Reading a nanobody's grip on a FeoC-type domain

The target is a Transcriptional regulator HTH-type FeoC domain-containing protein from Ignatzschineria, and the sequence shown may be one domain of it. The binder is a nanobody, a single antibody domain that reaches its target through three loops, CDR1 to CDR3, held on a framework. Every structure and every effect on binding described here is computed by a structure prediction model, not measured. Residues are numbered sequentially along each chain.

Target: MILIKLKAYVDREKEVPLGRLAHHFQMPEDLIANMMEHWVQKGLIQKQTSQCGQLDASLCGGCTSNCHTMAAPKATQTTVIYQAVEK
Starting nanobody: EVQLLESGGGLVQPGGSLRLSCAASGRIDNIEDMAWFRQAPGKERELVSEIDDGGNADYADSVKGRFTISRDNSKNTLYLQMNSLKPEDTAVYYCNADIEVRGVSRYYWGQGTLVTVSS

Predicted complex (target, then binder):
Amino acid sequence: MILIKLKAYVDREKEVPLGRLAHHFQMPEDLIANMMEHWVQKGLIQKQTSQCGQLDASLCGGCTSNCHTMAAPKATQTTVIYQAVEK
Amino acid sequence: EVQLLESGGGLVQPGGSLRLSCAASGRIDNIEDMAWFRQAPGKERELVSEIDDGGNADYADSVKGRFTISRDNSKNTLYLQMNSLKPEDTAVYYCNADIEVRGVSRYYWGQGTLVTVSS
């Protein structure tokens, strides 16, 4: 089942950006994000949403919460990262 | 060449029923997951239901109790029985399957079949 494979991939890799999930499964990011909400709502996968500008994601240290200093008005590119829940 | 062919879409009144079919054809060594997705006008494509090769099924909350997924492994065919249809079920329905060909597995998509629920 696709849902089980998505969770297994995140559990194995520990921390997976949405784009990497979409590339691995060869599916659009919006579709993957929609399915991942199944696990996020159950609390079995953690979702981090970071708003890093497109200028330089490396300055954000992988889109950490400290990206607010870039304060770019229209550079609200959402970066979604899924993390395995410890168990 | 592996292909997924959907059928059974059409126009139906609210409260009505439709049965969708998706036949997989070509050289197929194995089919693991099969699923139905749908995309309503102006909305993102969403997972409706999925079923594994052991017959374990799962459903989106919006369709539980109304839709039934099944598969016939002898015919490599996926079905979706849709009962108590509502206008919000109007969408293009897509078949999706994880198909192994000569040791290589990948997800295949059908072209979609339109379901319209309207008076």

In the starting model, the nanobody lies over the target's first residues and a nearby helix. In CDR1, E32 and D33 form salt bridges with target K5, and D33 also hydrogen-bonds to the backbone of M1 and I2. In CDR2, E50 hydrogen-bonds to the backbone of I2 and L3, while D52 and D58 rest on M1. In CDR3, D98 pairs with K5 and Y107 covers I2 and M27. Framework residues F37, R45, L47 and W109 cover a greasy patch that includes L31 and M35, but E44 sits near D30, an acid like itself. This design is the first current lead.

1. Problem: What happens when CDR2 takes E50→Q, D52→M and N56→L while CDR3 takes Y107→R? Solution: The variant is predicted to bind far worse, so the lead stays. E50 had held the I2 and L3 backbone, D52 had rested on M1, and Y107 had covered I2 and M27. The model finds no reliable placement for the variant, so its new contacts cannot be read. One possible reason is that arginine brings a charge to a nonpolar spot.

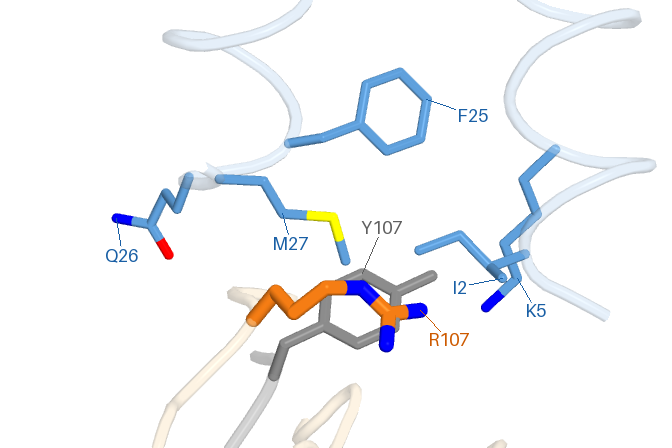
Close-up of Y107→R with target residues I2, K5, F25, Q26 and M27; the old side chain is gray, the new one orange and the target blue. Here and below, any dashes link polar atoms that lie close in one sampled model; the text counts only contacts that most of the models share.

2. Problem: Now CDR1 receives D33→Y and A35→W, CDR2 receives E50→F and CDR3 receives Y107→I. How does the round turn out? Solution: Computed binding goes down sharply, and the lead is kept. D33 had bonded to M1, I2 and K5, and E50 to the I2 and L3 backbone; A35 had only grazed I2. The variant's pose is too uncertain to show replacements. Losing two acids at once probably hurts, since neither tyrosine nor phenylalanine carries a negative charge.

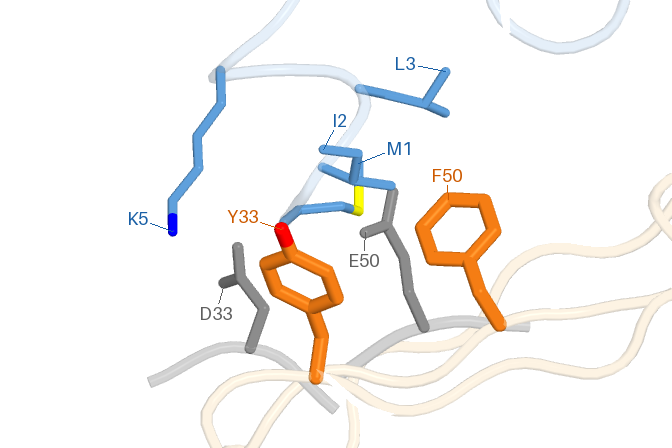
Close-up of D33→Y and E50→F with target residues M1, I2, L3 and K5.

3. Problem: Can CDR2 carry E50→W, D52→I and N56→L, with Y107→I in CDR3? Solution: The predicted effect is strongly negative, and the lead is unchanged. The old E50 and D52 met M1 and its neighbors, N56 grazed M1, and Y107 lay on I2 and M27. No trustworthy new interface emerges. A likely factor is that bulky, mostly nonpolar side chains replace acids beside exposed backbone.

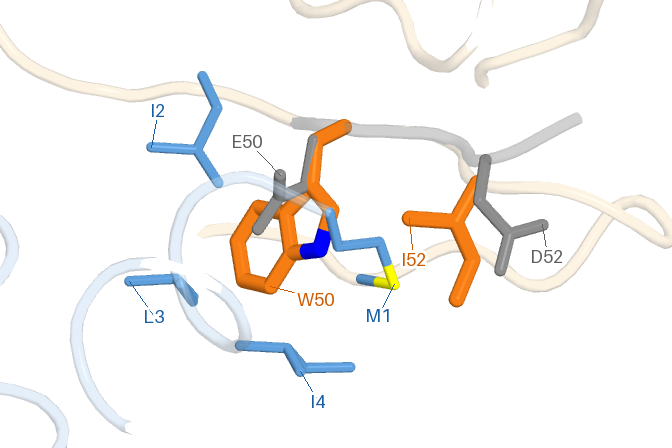
Close-up of E50→W and D52→I, the variant laid onto the earlier design's pose, with target residues M1, I2, L3 and I4.

4. Problem: What does the single change E50→K do in CDR2? Solution: It underperforms the lead in silico by a wide margin and is dropped. Glutamate had packed on M1 and I2 and hydrogen-bonded to the backbone of I2 and L3; lysine's contacts cannot be resolved. With only one change made, the loss belongs to this position, and the reversal of charge is the plausible cause.

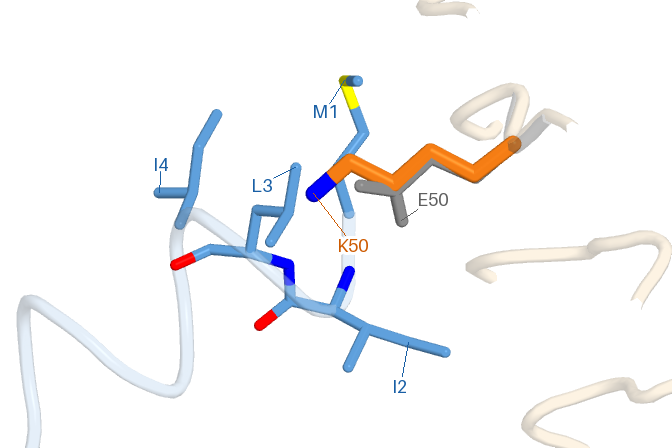
Close-up of E50→K, the variant laid onto the earlier design's pose, with target residues M1, I2, L3 and I4.

5. Problem: Consider E32→Y and A35→V in CDR1 together with Y107→F in CDR3. Is the trio an improvement? Solution: No; it is predicted to bind worse, and the lead stands. E32 had paired with K5, A35 had touched I2 lightly, and Y107 had packed on I2 and M27. The new arrangement is not settled. Tyrosine cannot supply the negative charge that K5 had met at position 32, which may contribute.

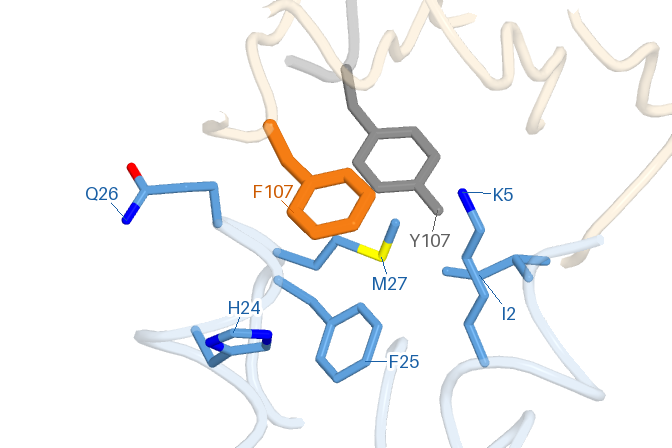
Close-up of Y107→F with target residues I2, K5, H24, F25, Q26 and M27.

6. Problem: E50→D, again in CDR2, keeps the acid but shortens its side chain. Does length matter? Solution: It appears to, for computed binding goes down and the lead is retained. Aspartate still packs on M1 and hydrogen-bonds to the backbone of I2, but the packing on I2 and the bond to the L3 backbone are gone. The shorter side chain probably reaches less of the target.

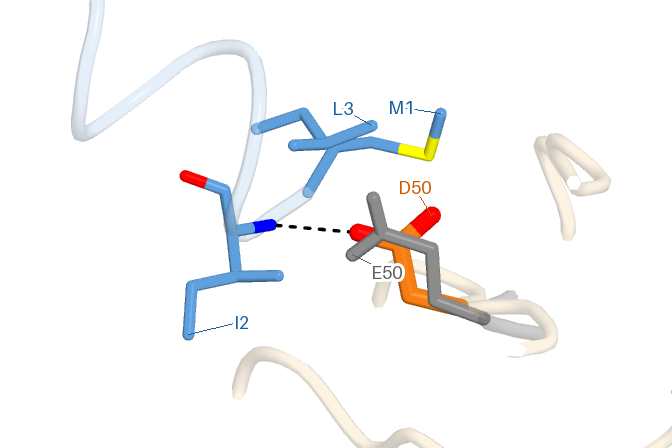
Close-up of E50→D with target residues M1, I2 and L3.

7. Problem: What if D52→Y and D58→A in CDR2 are joined by D98→W in CDR3? Solution: The variant underperforms in silico, leaving the lead in place. D52 and D58 had both packed on M1, and D98 had formed a salt bridge with K5. What replaces them is unclear from the model. Tryptophan has no negative charge to offer K5, a reasonable part of the explanation.

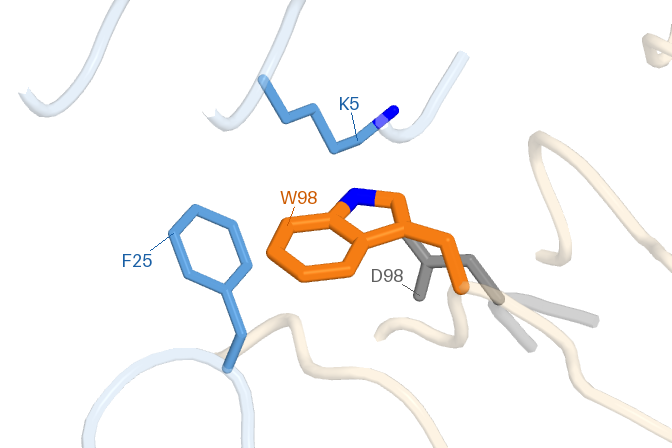
Close-up of D98→W with target residues K5 and F25.

8. Problem: The next round combines A57→I in CDR2 with N96→R and D98→A in CDR3. Where does it land? Solution: It is predicted to bind worse, and the lead does not move. A57 had merely brushed M1, and N96 had done the same with I2 and M27, whereas D98 had paired with K5. The variant's contacts remain unresolved. Alanine, small and uncharged, presumably leaves K5 without that partner.

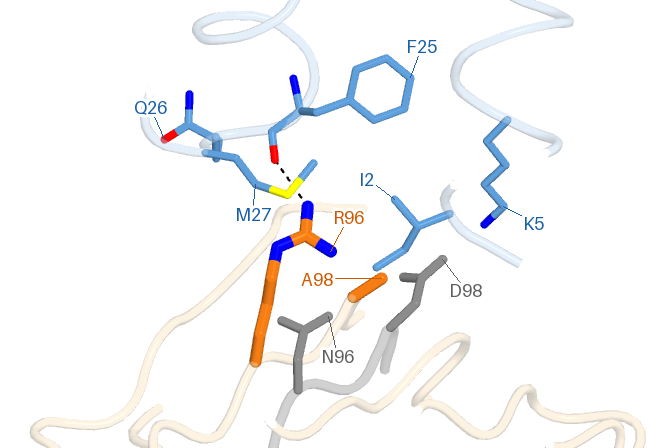
Close-up of N96→R and D98→A with target residues I2, K5, F25, Q26 and M27.

9. Problem: How do D33→E in CDR1, E50→L in CDR2, and N96→Y and Y107→F in CDR3 fare together? Solution: The predicted effect is negative, and large; the lead survives. The old side chains had bonded to K5 and the backbone of M1, I2 and L3, and had covered I2 and M27. No dependable pose shows what follows. Leucine at 50 cannot hydrogen-bond through its side chain, which may cost the design its hold on the backbone.

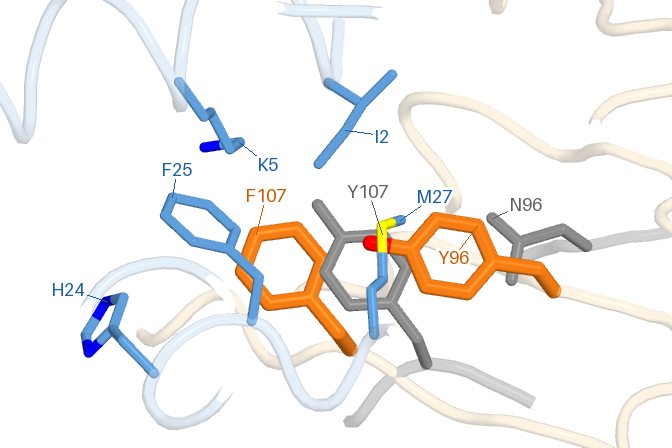
Close-up of Y107→F and N96→Y with target residues I2, K5, H24, F25 and M27.

10. Problem: D58→Y swaps a small acid at the end of CDR2 for a large aromatic residue. What follows? Solution: The variant is predicted to bind better and becomes the current lead. Aspartate had packed on M1; tyrosine packs on L3 and H38 instead. Because this change stands alone, the gain is its own, and the larger aromatic surface likely suits these neighbors.

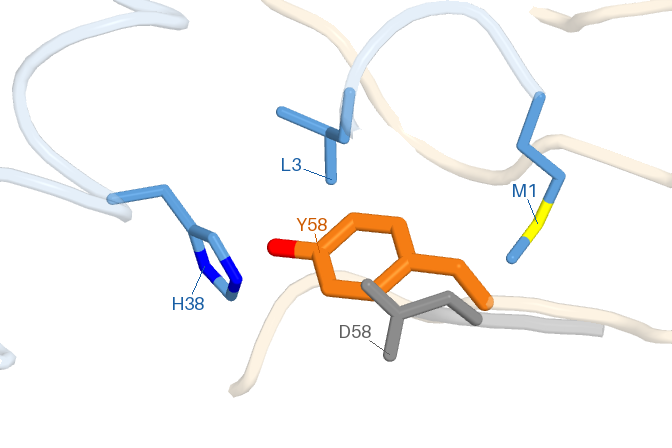
Close-up of D58→Y with target residues M1, L3 and H38.

11. Problem: On the Y58 lead, what do D33→V in CDR1, D52→N in CDR2 and Y107→M in CDR3 do? Solution: Computed binding falls far, so the Y58 design remains in front. D33 had bonded to the M1 backbone and K5, D52 had packed on M1, and Y107 had covered I2 and M27. The replacement contacts are undetermined. Valine can neither pair with K5 nor hydrogen-bond through its side chain, a probable handicap.

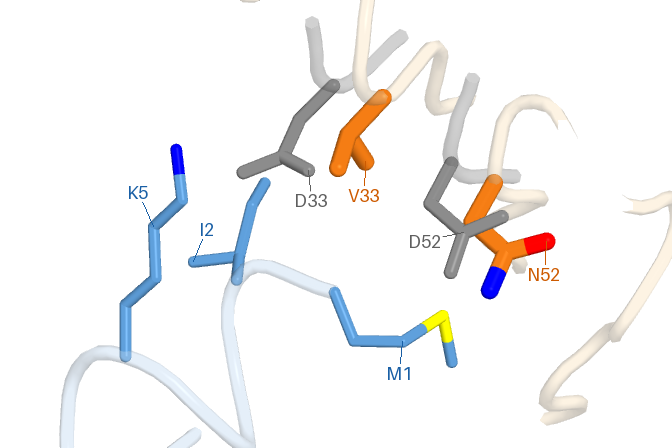
Close-up of D33→V and D52→N with target residues M1, I2 and K5.

12. Problem: Would a purely nonpolar side chain serve at CDR2 position 50, using E50→I alone? Solution: It is predicted to bind far worse, and the lead holds. Isoleucine packs on M1 and L3, but the hydrogen bonds to the I2 and L3 backbone vanish. D33 also loses its bonds to M1 and K5, and F37 its packing on M35. The likely lesson is that grease does not replace a polar partner here.

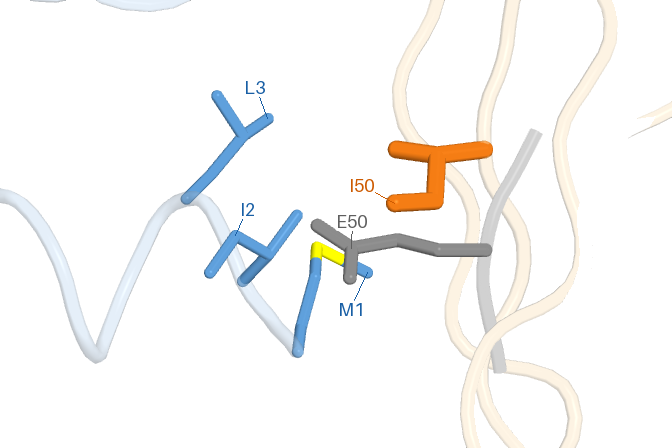
Close-up of E50→I with target residues M1, I2 and L3.

13. Problem: D53→E in CDR2 arrives with R106→T and Y107→V in CDR3. What is the result? Solution: The trio outperforms the lead in silico and takes its place. Position 53 has no steady target contact before or after, and position 106 only skims Q26. Tyrosine 107 had packed on I2 and M27; valine packs on Q26, and its backbone hydrogen-bonds there too. S105 gains a similar backbone bond and D33 packs on I2, though D98 loses its salt bridge with K5. The smaller valine may let the loop sit closer to Q26, but the changes are not separated.

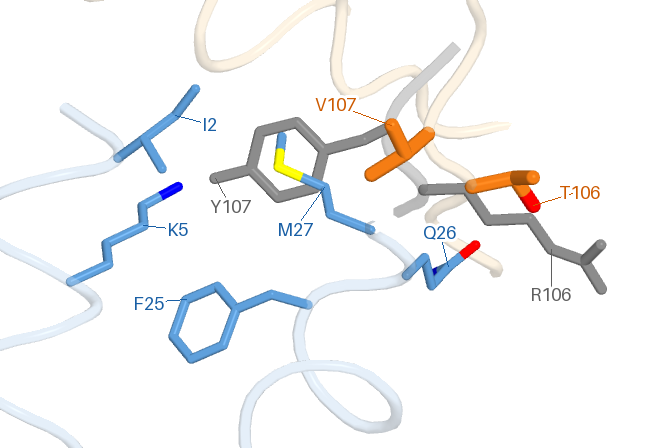
Close-up of Y107→V and R106→T with target residues I2, K5, F25, Q26 and M27.

14. Problem: What does A35→P do at the end of CDR1? Solution: The predicted effect is strongly negative, and the V107 design stays in the lead. Proline packs on I2, which alanine only grazed, and L47 gains a backbone bond to N34. Yet E44 and R45 lose their hydrogen bonds to N34, and V107 loses its own to Q26. Proline's rigidity may disturb the surrounding chain.

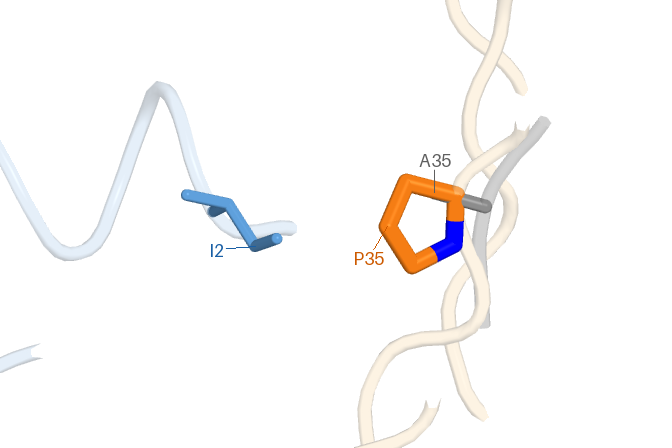
Close-up of A35→P with target residue I2.

15. Problem: Can E32→L and D33→E in CDR1 be combined with T106→I in CDR3? Solution: The combination is predicted to bind far worse, and the lead is kept. Glutamate 33 still bonds to K5 and the backbone of M1 and I2, but leucine 32 has no steady contact where E32 had paired with K5. Residue 106 still just skims Q26, and V107 loses its backbone bond there. The missing charge at 32 is one plausible cost.

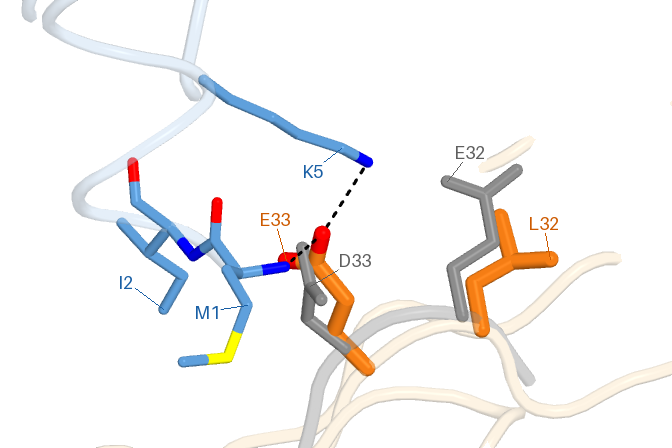
Close-up of D33→E and E32→L with target residues M1, I2 and K5.

16. Problem: Next come D33→Q and A35→G in CDR1, with N96→F and V107→I in CDR3. Do they help? Solution: No, computed binding drops heavily and the lead is unchanged. Glutamine 33 keeps the backbone of M1 and I2 but loses the salt bridge with K5. Phenylalanine 96 and isoleucine 107 pack on I2, while the bond to Q26 disappears, glycine 35 touches nothing steadily, and the framework shifts its contacts from N34 toward P28 and D30. Glutamine's lack of charge probably weakens the K5 side.

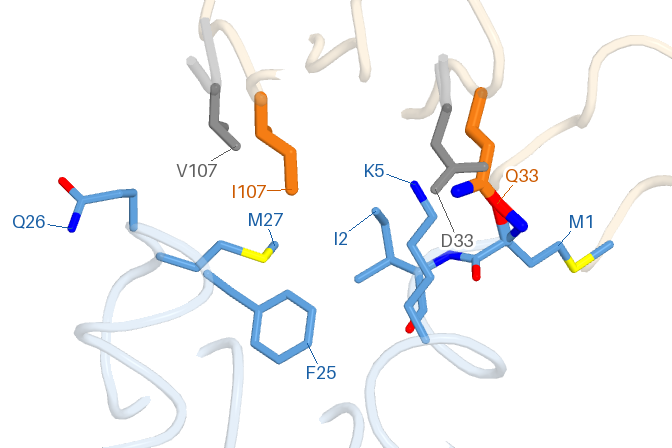
Close-up of D33→Q and V107→I with target residues M1, I2, K5, F25, Q26 and M27.

17. Problem: Does A57→F, a large aromatic residue placed alone in CDR2, change anything? Solution: Predicted binding is about the same, and the lead is not replaced. Phenylalanine only grazes M1, just as alanine did, so its added size seems to find little to cover. E44 and R45 lose their hydrogen bonds to N34, with no clear effect on the outcome.

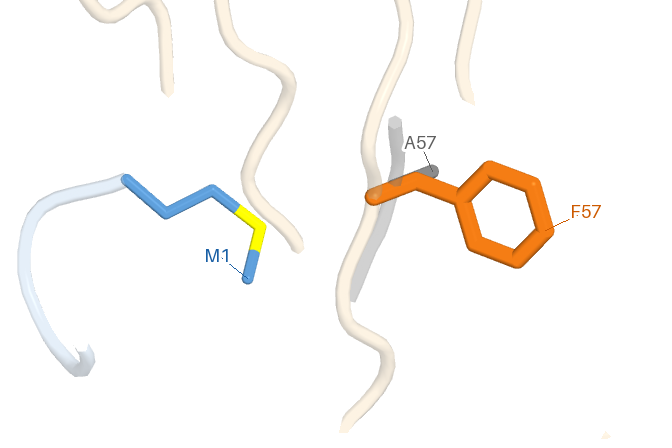
Close-up of A57→F with target residue M1.

18. Problem: E50→D and A57→F in CDR2 are now paired with D98→Q and S105→L in CDR3. What comes of the four? Solution: They are predicted to bind better together, and the result becomes the current lead. Aspartate 50 keeps M1 and the I2 backbone but gives up the L3 bond; phenylalanine 57 still grazes M1. Glutamine 98 hydrogen-bonds to K5, which D98 had only been touching, and L105 keeps its backbone bond to Q26. D52 loses M1 and Y58 loses H38. Glutamine's polarity may help, but the contacts do not fully explain the gain.

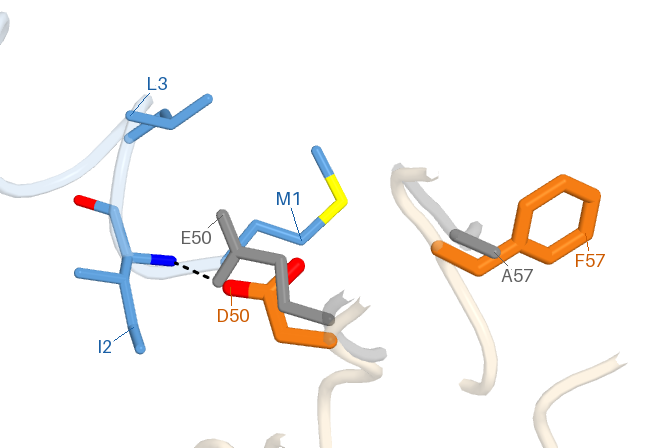
Close-up of E50→D and A57→F with target residues M1, I2 and L3.

19. Problem: What if the new lead takes D33→Y in CDR1 with D50→W and F57→Y in CDR2? Solution: It is predicted to bind worse, and the lead stands. The binder settles in a different pose: Y33 packs on M27, L31 and M35, while W50 packs on L3, L31 and M35 and hydrogen-bonds to N34. Y57 has no steady contact. Two acids that had held M1, I2 and K5 are gone, and the added aromatic packing apparently does not compensate.

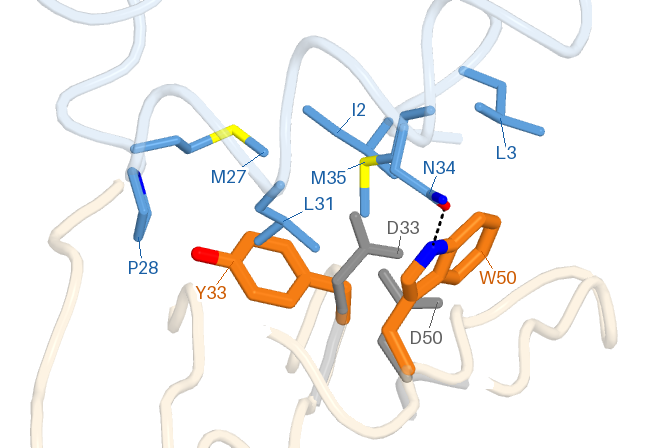
Close-up of D33→Y and D50→W, the old binder laid onto the new pose, with target residues I2, L3, M27, P28, L31, N34 and M35.

The best design overall is the one from round 18, predicted to bind far better than the starting nanobody, with a confidently modelled interface.

Final nanobody: EVQLLESGGGLVQPGGSLRLSCAASGRIDNIEDMAWFRQAPGKERELVSDIDEGGNFYYADSVKGRFTISRDNSKNTLYLQMNSLKPEDTAVYYCNAQIEVRGVLTVYWGQGTLVTVSS

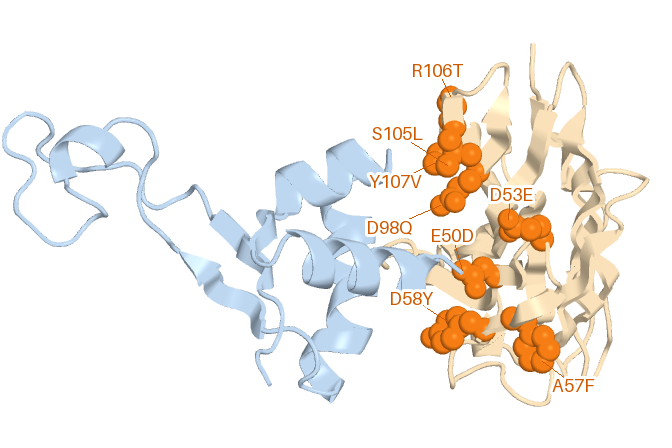
The whole final complex, with the target pale blue, the binder pale orange and the side chains that differ from the start shown as orange spheres.

What does this target want from a binder? The predictions favor acids facing its first residues. E32 and D33 meet K5, and D33 also holds the M1 backbone; every round that replaces either one loses, though always alongside other changes. Position 50 is clearer: lysine and isoleucine each fail badly alone. Aspartate alone is a smaller loss on the starting design, yet it is accepted in the winning group of four, so a short acid can work in the right company.

Position 58 favors a large aromatic side chain: tyrosine wins alone and still packs on L3 in the final model. Position 57 gains nothing from size by itself. At 98, a polar partner for K5 looks useful, since glutamine appears in a winning group while tryptophan and alanine appear in losing ones. At 107, valine appears in a winning group, with the backbone there and at 105 bonding to Q26; arginine, isoleucine, phenylalanine and methionine appear only in losing groups. The framework's F37, L47 and W109 supply nonpolar cover for I2, L3, L31 and M35.

The predictions advise against proline at 35, and against trading the acids at 33 and 50 for nonpolar or aromatic bulk. E44, still close to D30 with the same charge, is an unresolved weak point that no round tests.